Biochemist: The target is a phage tail assembly protein from Salmonella: MTDKQTLTVAGELEYGVAFNGELHYDFEMGLSTMEQTYQALDATEAACGTTEGAKADLYYRMALMARTLRRLGTIPPDALTPELLLAELTAEDYDRLLDATIAVKKKRQRVKSDTPDSALPSSPSAPTA

The starting minibinder is: SPARRAEKRRRARLFARLAVLRVLDILVEGRRAGDSPAEVERRIEDARALFARLKQAVLDEPD

Predicted starting complex, target first:
């Protein structure tokens, strides 16, 4: 598997997330796994008592984002929770994280198609002996 | 047992809900990324098929 840092996208929030008296801006975004997707919805039912409705939908998206973020500033991983994001993440910054998720997908697709050894060494641009 | 059947139904509901939530995410992501309609449709059908299979697998578990 390619290095995790080449398979993530680093970015910066506009407004930041407050944690322990500090604002945190820099983040690394990865791809969510199917396990993380299920865990996010499972956590939503546990926290909200339902998986339906606007409140549950919002909680689900925060729970998934908390699991998809590889890092947010220096916030300890076990403090990067849906509750923190609900309390401190702005809608504008959620959109930045969503765009980073899209960028991760594009980056992985580009790695697949732009792998230098796959694209070049066995592909003769001119058939020569 | 009634408890096992209830938990199976709960997990099956979660997979059905995940299909809905994933379709919405694919639509939003596709708009923001400029994905073609064909690519969006393919992703939606793949997501629906996956979660339908996961739901059925849960329902097929022994009581």
């Amino acid at each position: 598997m390619t290095d995790k840092q080449t398979l993530t996208v680093a970015g910066e929030l506009e407004y930041g997330v407050a944690f322990n008296g500090e604002l945190h801006y820099d983040f690394e975004m990865g791809l969510s796994t199917m396990e993380q997707t299920y865990q996010a919805l499972d956590a939503t039912e546990a926290a909200c008592g339902t998986t339906e409705g606007a409140k549950a939908d919002l909680y689900y998206r925060m729970a998934l984002m908390a699991r998809t973020l590889r890092r947010l500033g220096t916030i300890p991983p076990d403090a990067l929770t849906p509750e923190l994001l609900l309390a401190e993440l702005t809608a504008e910054d959620y959109d930045r994280l969503l765009d980073a998720t899209i960028a991760v997908k594009k980056k992985r697709q580009r790695v697949k198609s732009d792998t230098p050894d796959s694209a070049l060494p066995s592909s003769p641009s001119a058939p020569t002996a | 047992s009634p408890a096992r059947r209830a938990e199976k139904r709960r997990r099956a509901r979660l997979f059905a809900r995940l299909a809905v939530l994933r379709v919405l995410d694919i639509l939003v992501e596709g708009r923001r990324a400029g994905d073609s309609p064909a690519e969006v449709e393919r992703r939606i059908e793949d997501a629906r098929a996956l979660f339908a299979r996961l739901k059925q697998a849960v329902l097929d578990e022994p009581d």

Structural biologist: All structures and changes in binding here are computed predictions, unconfirmed by measurement.

Biochemist: What does E29→Y do in the binder's first helix?

Structural biologist: The mutant is less likely to bind, by the model. E29 lies against the target's I102 and forms a salt bridge with its K105, whereas the tyrosine version has no reliable predicted placement. Losing the negative charge beside that lysine may be the cause.

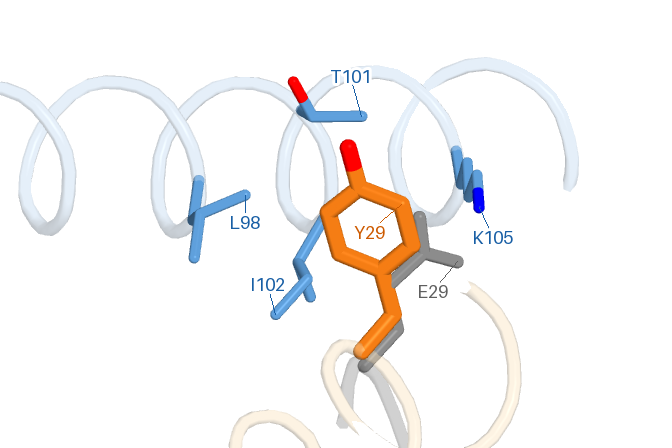
E29→Y near target L98, T101, I102 and K105, with the old side chain gray, the new one orange and target residues blue. Only one of the repeated predictions is pictured each time, with dashes for its possible hydrogen bonds; the description keeps to bonds found in a majority of the models.

Biochemist: And R17→Y, in the same helix?

Structural biologist: The model makes binding far less likely. R17 pairs with target D57, hydrogen-bonds to the backbone of target T51, and rests against target L41 and E52. The mutant cannot be positioned with confidence, probably because tyrosine supplies neither arginine's charge nor its flexible reach.

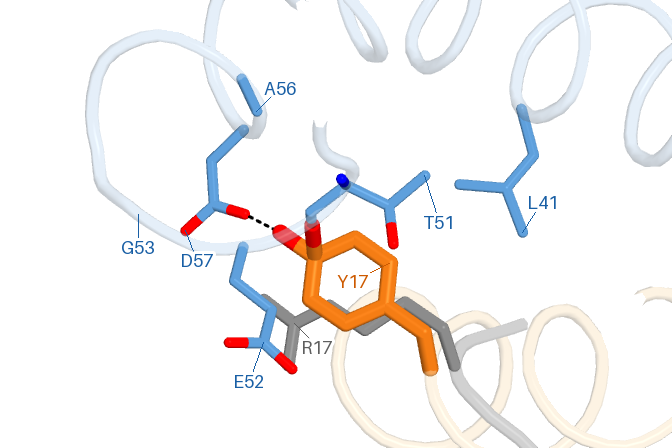
R17→Y with target L41, T51, E52 and D57.

Biochemist: How about R13→W, one turn earlier?

Structural biologist: Predicted binding becomes less likely. R13 has no persistent contact with the target, and the tryptophan mutant yields no trustworthy complex, so the contacts leave this unexplained.

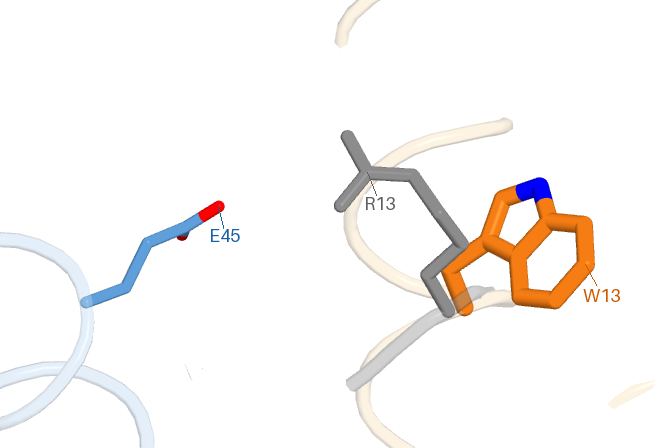
R13→W beside target E45.

Biochemist: What happens with R10→H?

Structural biologist: It is less likely to bind, according to the model. R10, early in the first helix, forms salt bridges with the target's D42 and E45. With histidine, the binder's placement is uncertain. Histidine is shorter and mostly uncharged at neutral pH, which plausibly suits this acidic patch poorly.

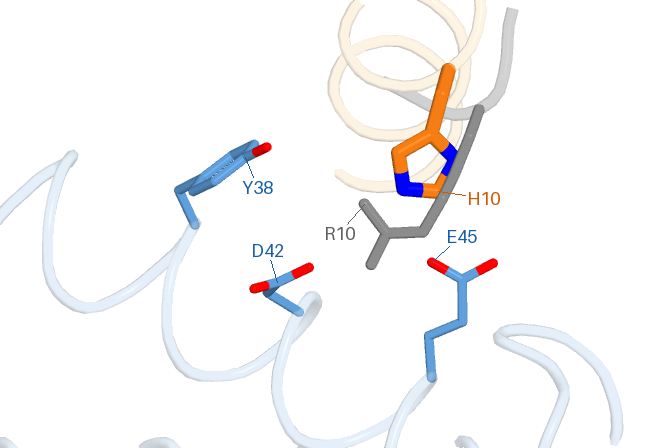
R10→H with target Y38, D42 and E45.

Biochemist: Back at binder position 13, what about R13→N?

Structural biologist: The model again finds binding less likely. Neither arginine nor asparagine holds a steady target contact here, so the reason is unclear. Both replacements at this position remove a positive charge, which might matter near the target's acidic residues.

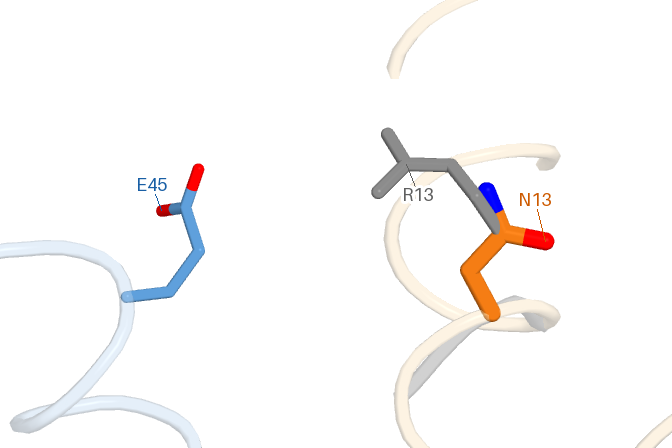
R13→N beside target E45.

Biochemist: Farther along the first helix, how does L24→V fare?

Structural biologist: It is about as likely to bind as the parent sequence, by the model. Leucine and valine both just graze target R61. A salt bridge appears between binder R32 and target D95 without evident benefit, and the starting design remains the parent sequence.

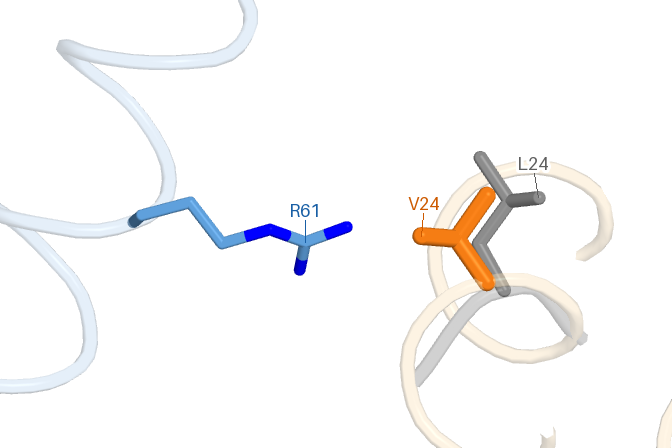
L24→V next to target R61.

Biochemist: What does R22→Q do?

Structural biologist: This mutant is far more likely to bind, by the model. R22, in the first helix, puts a positive charge close to the target's positive K105. Neutral glutamine makes only light contact with target T37 and Y60, so the gain probably comes from relieving repulsion. This becomes the parent sequence.

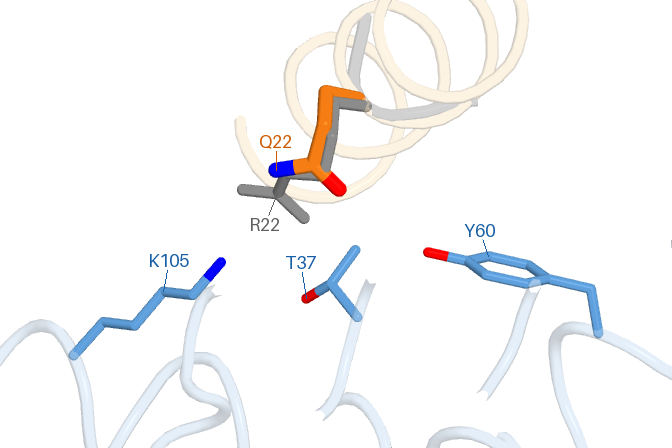
R22→Q with target T37, Y60 and K105.

Biochemist: On that background, what about L24→E?

Structural biologist: Binding is more likely in the prediction. Where leucine only brushes target R61, glutamate forms a salt bridge with it. It also comes near the target's negative D57, but the attraction seems to outweigh that repulsion. Valine offered no such pairing, which fits its lack of effect. E24 joins Q22 in the parent sequence.

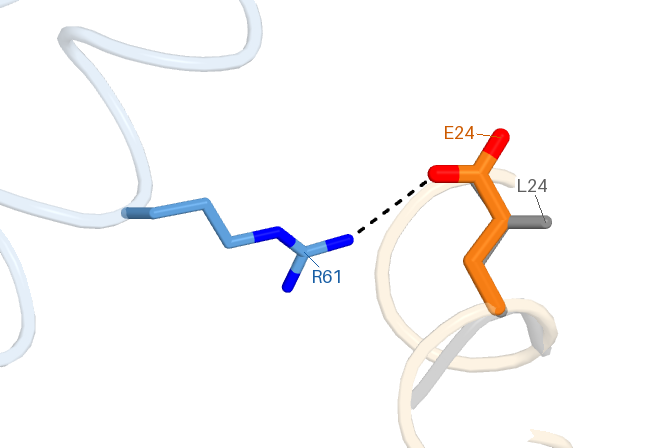
L24→E next to target R61.

Biochemist: Suppose R10→H, E24→V, R32→K and F51→Y come together.

Structural biologist: The model rates that mutant far less likely to bind. H10 trades the salt bridges to target D42 and E45 for a hydrogen bond to E45, and V24 gives up the bridge to target R61. K32 keeps the pairing with target D95 and D99, while Y51, in the second helix, sits against target M34 as phenylalanine does. Binder E29 also loses contact with target L98. The lost charge pairs are plausible culprits, though no substitution is isolated here.

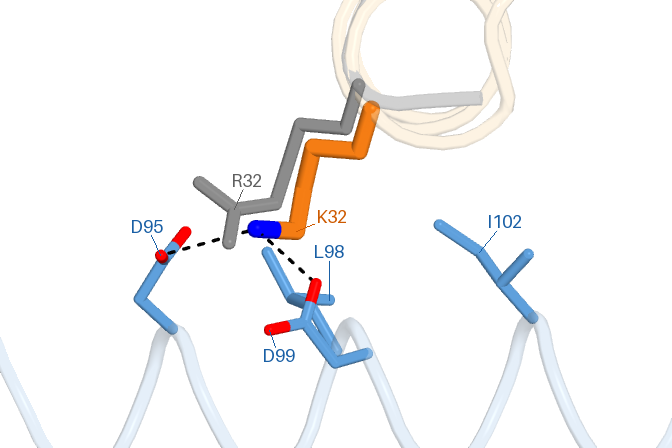
R32→K with target D95, L98, D99 and I102.

Biochemist: And R10→N alone?

Structural biologist: That lowers the predicted likelihood of binding. Asparagine scarcely reaches target E45, and the salt bridges to D42 and E45 disappear. Binder L14 also loses contact with target D42, and binder L21 with target L41. Together with the histidine result, this suggests that position 10 needs a long, positive side chain.

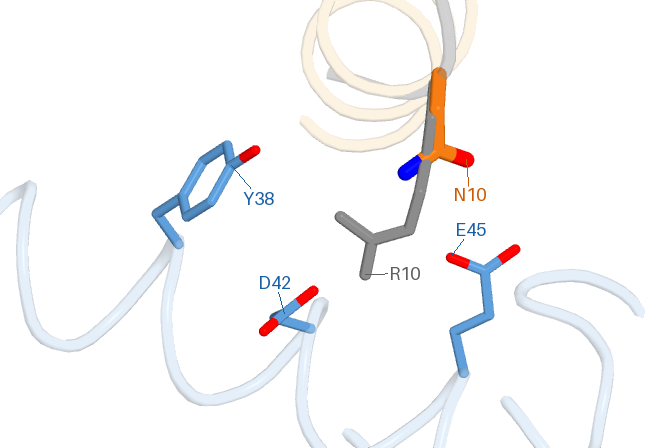
R10→N with target Y38, D42 and E45.

Biochemist: What about R11→V, next door?

Structural biologist: The modelled chance of binding is essentially unchanged. Either side chain only skims target Y38. Binder L14 slips off target D42 and binder L18 off target Y60, at no apparent cost. The parent sequence stays as it is.

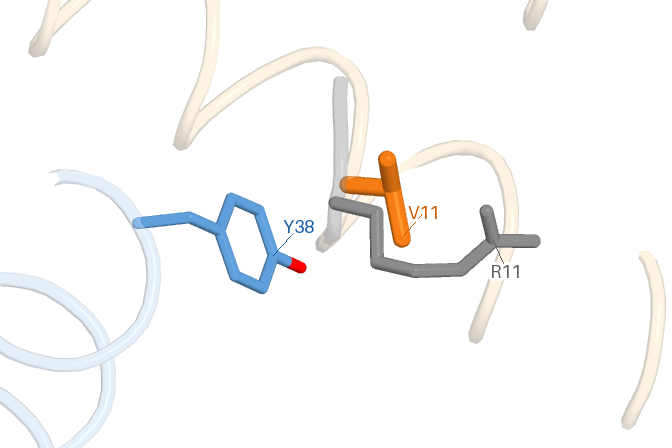
R11→V beside target Y38.

Biochemist: How does F15→Y compare?

Structural biologist: It is about equally likely to bind, by the model, and is not carried forward. Both rings lie against target Y38 from the first helix, so the added hydroxyl seems to be tolerated without contributing.

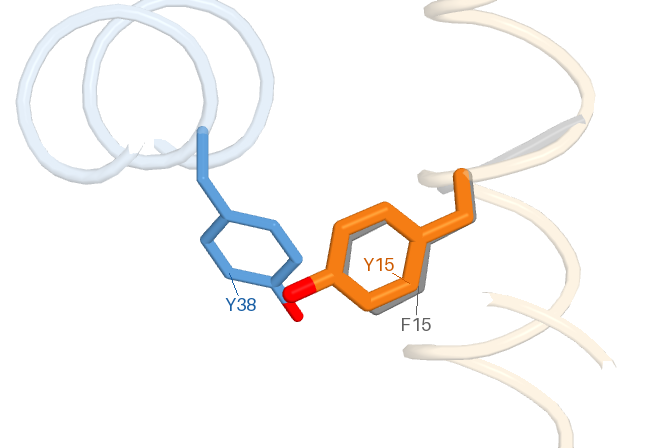
F15→Y beside target Y38.

Biochemist: What comes of combining R10→K, R11→V, E41→A and F51→Y?

Structural biologist: The combination is more likely to bind, by the model, and becomes the parent sequence. K10 keeps the salt bridge to target D42 but not to E45, and V11 now settles against target Y38. In the second helix, position 41 has no lasting target contact before or after, and Y51 lightly touches target M34 and T37, where phenylalanine sat more firmly on M34. These mixed changes don't clearly explain the gain, and no single substitution can take the credit.

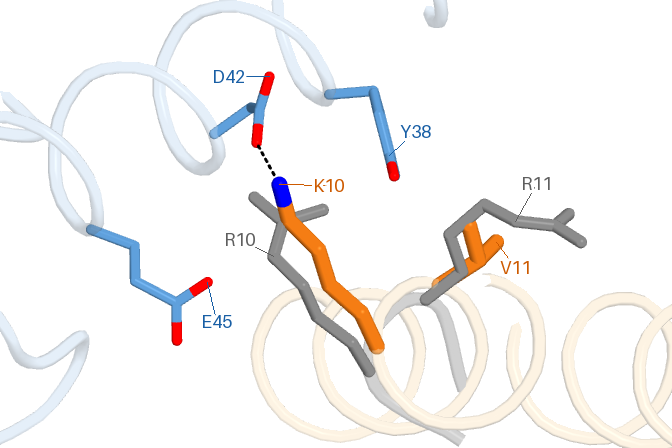
R10→K and R11→V with target Y38, D42 and E45.

Biochemist: From there, what does Y51→L do?

Structural biologist: Binding becomes far less likely in the model. Leucine keeps a faint contact with target M34 but loses tyrosine's with target T37. Elsewhere, binder R43 approaches the like-charged target K105, and binder E29 leaves target L98. The direct contacts seem too slight for so large an effect; perhaps an aromatic ring here helps position the binder's helices.

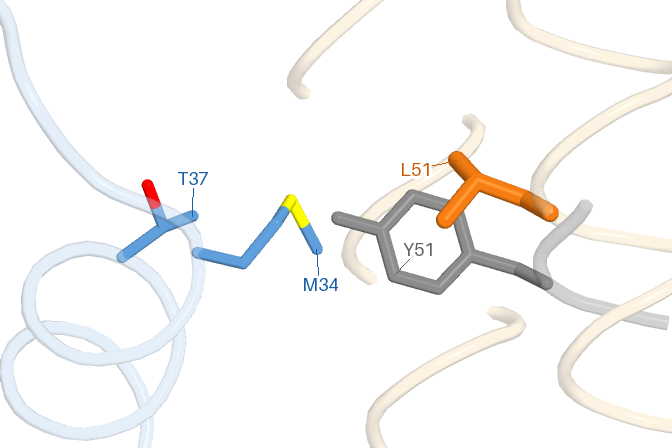
Y51→L with target M34 and T37.

Biochemist: And L14→H, in the first helix?

Structural biologist: By the model, the mutant is much less likely to bind. L14 nestles against the target's Y38, L41 and D42, and with histidine no dependable arrangement emerges. A polar ring is probably a poor substitute for leucine against the nonpolar surfaces of Y38 and L41.

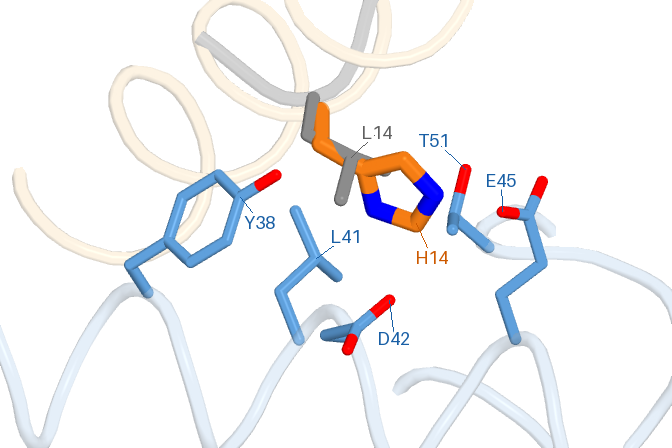
L14→H, laid onto the parent sequence's pose, with target Y38, L41, D42, E45 and T51.

Biochemist: What about L18→V, E24→Q, V28→M and A33→W together?

Structural biologist: The predicted likelihood of binding falls sharply. V18 retains leucine's contacts with target T37 and L41 but loses Y38 and Y60. Q24 hydrogen-bonds to target R61 in place of a salt bridge. The larger residues firm up marginal contacts, M28 with target L98 and W33 with target I102 and K106. Meanwhile, binder L14, F15 and R17 lose contact with target D42, Y38 and L41 respectively, and binder R43 nears target K105. The added packing apparently cannot offset a loosened centre, although the individual effects cannot be separated.

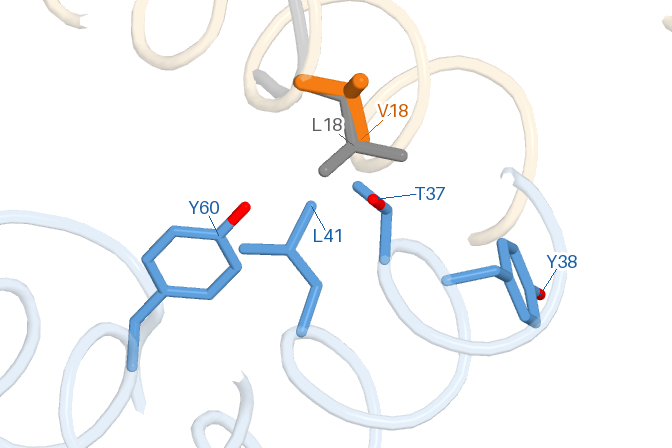
L18→V with target T37, Y38, L41 and Y60.

Biochemist: How does a mutant with K10→R, F15→M, R17→Y and D25→W fare?

Structural biologist: It is far less likely to bind, the model says. In the parent sequence, K10, R17 and D25 pair with target D42, D57 and R61 respectively, and F15 leans on target Y38. The mutant's placement is too uncertain to assign contacts. R17→Y was very unfavorable alone on the starting design and may well contribute, but the others could too.

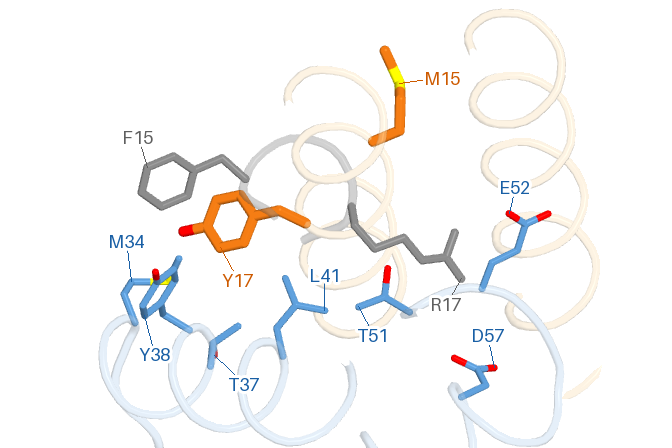
R17→Y and F15→M with target residues including Y38, L41, T51, E52 and D57.

Biochemist: In the second helix, what does R43→Q do?

Structural biologist: It leaves binding about as likely as before, by the model. R43 only grazes target Q109, and glutamine has no consistent partner. A salt bridge appears between binder D35 and target K106, but the substitution is not kept.

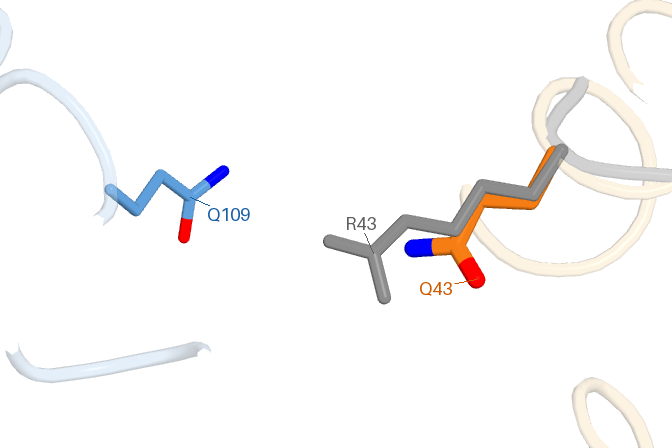
R43→Q near target Q109.

Biochemist: And R32→P?

Structural biologist: The model finds this mutant far less likely to bind. R32, late in the first helix, lies across target D95, L98 and I102 and forms a salt bridge with target D99. No convincing complex is predicted with proline, which removes the long, charged side chain and, lacking a backbone amide hydrogen, may also distort the helix.

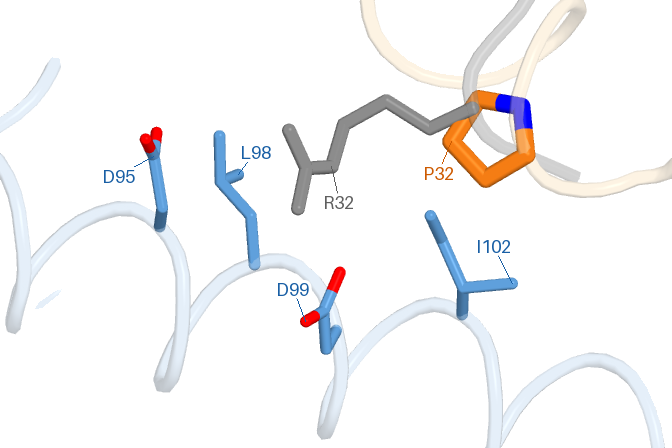
R32→P with target D95, L98, D99 and I102.

Biochemist: Which sequence ranks highest overall?

Structural biologist: The one carrying R10→K, R11→V, R22→Q, L24→E, E41→A and F51→Y. By the model it is far more likely to bind than the start, and its interface is predicted with confidence: SPARRAEKRKVARLFARLAVLQVEDILVEGRRAGDSPAEVARRIEDARALYARLKQAVLDEPD

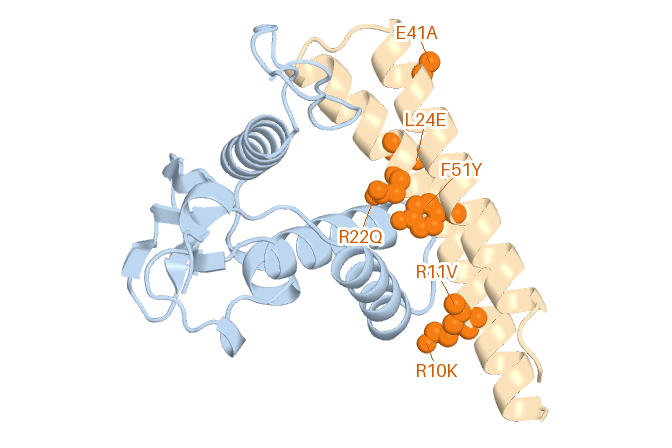
The whole final complex, with the target pale blue, the binder pale orange and side chains that differ from the start as orange spheres.

Biochemist: So what does this target want from a binder?

Structural biologist: The predictions favor a helix with a hydrophobic centre bordered by matching charges. Binder L14, F15, L18 and L21 cover the target's T37, Y38, L41 and Y60, with V11 also on Y38 and the second helix's L50 on target M34. Leucine is favored at 14 and, less certainly, at 18, while 15 accepts phenylalanine or tyrosine. Position 51 seems to prefer an aromatic ring.

Around that centre, they favor positive side chains at binder 10, 17 and 32, facing target D42, D57 and D99. Arginine is also preferred at 13, and in the final complex it pairs with target E45. Acidic side chains suit binder 24 and 25, facing target R61, and 29, facing target K105. Neutral glutamine suits 22.

They disfavor a positive charge at 22, histidine at 14, proline at 32, and uncharged replacements at 10, 13, 17 or 29.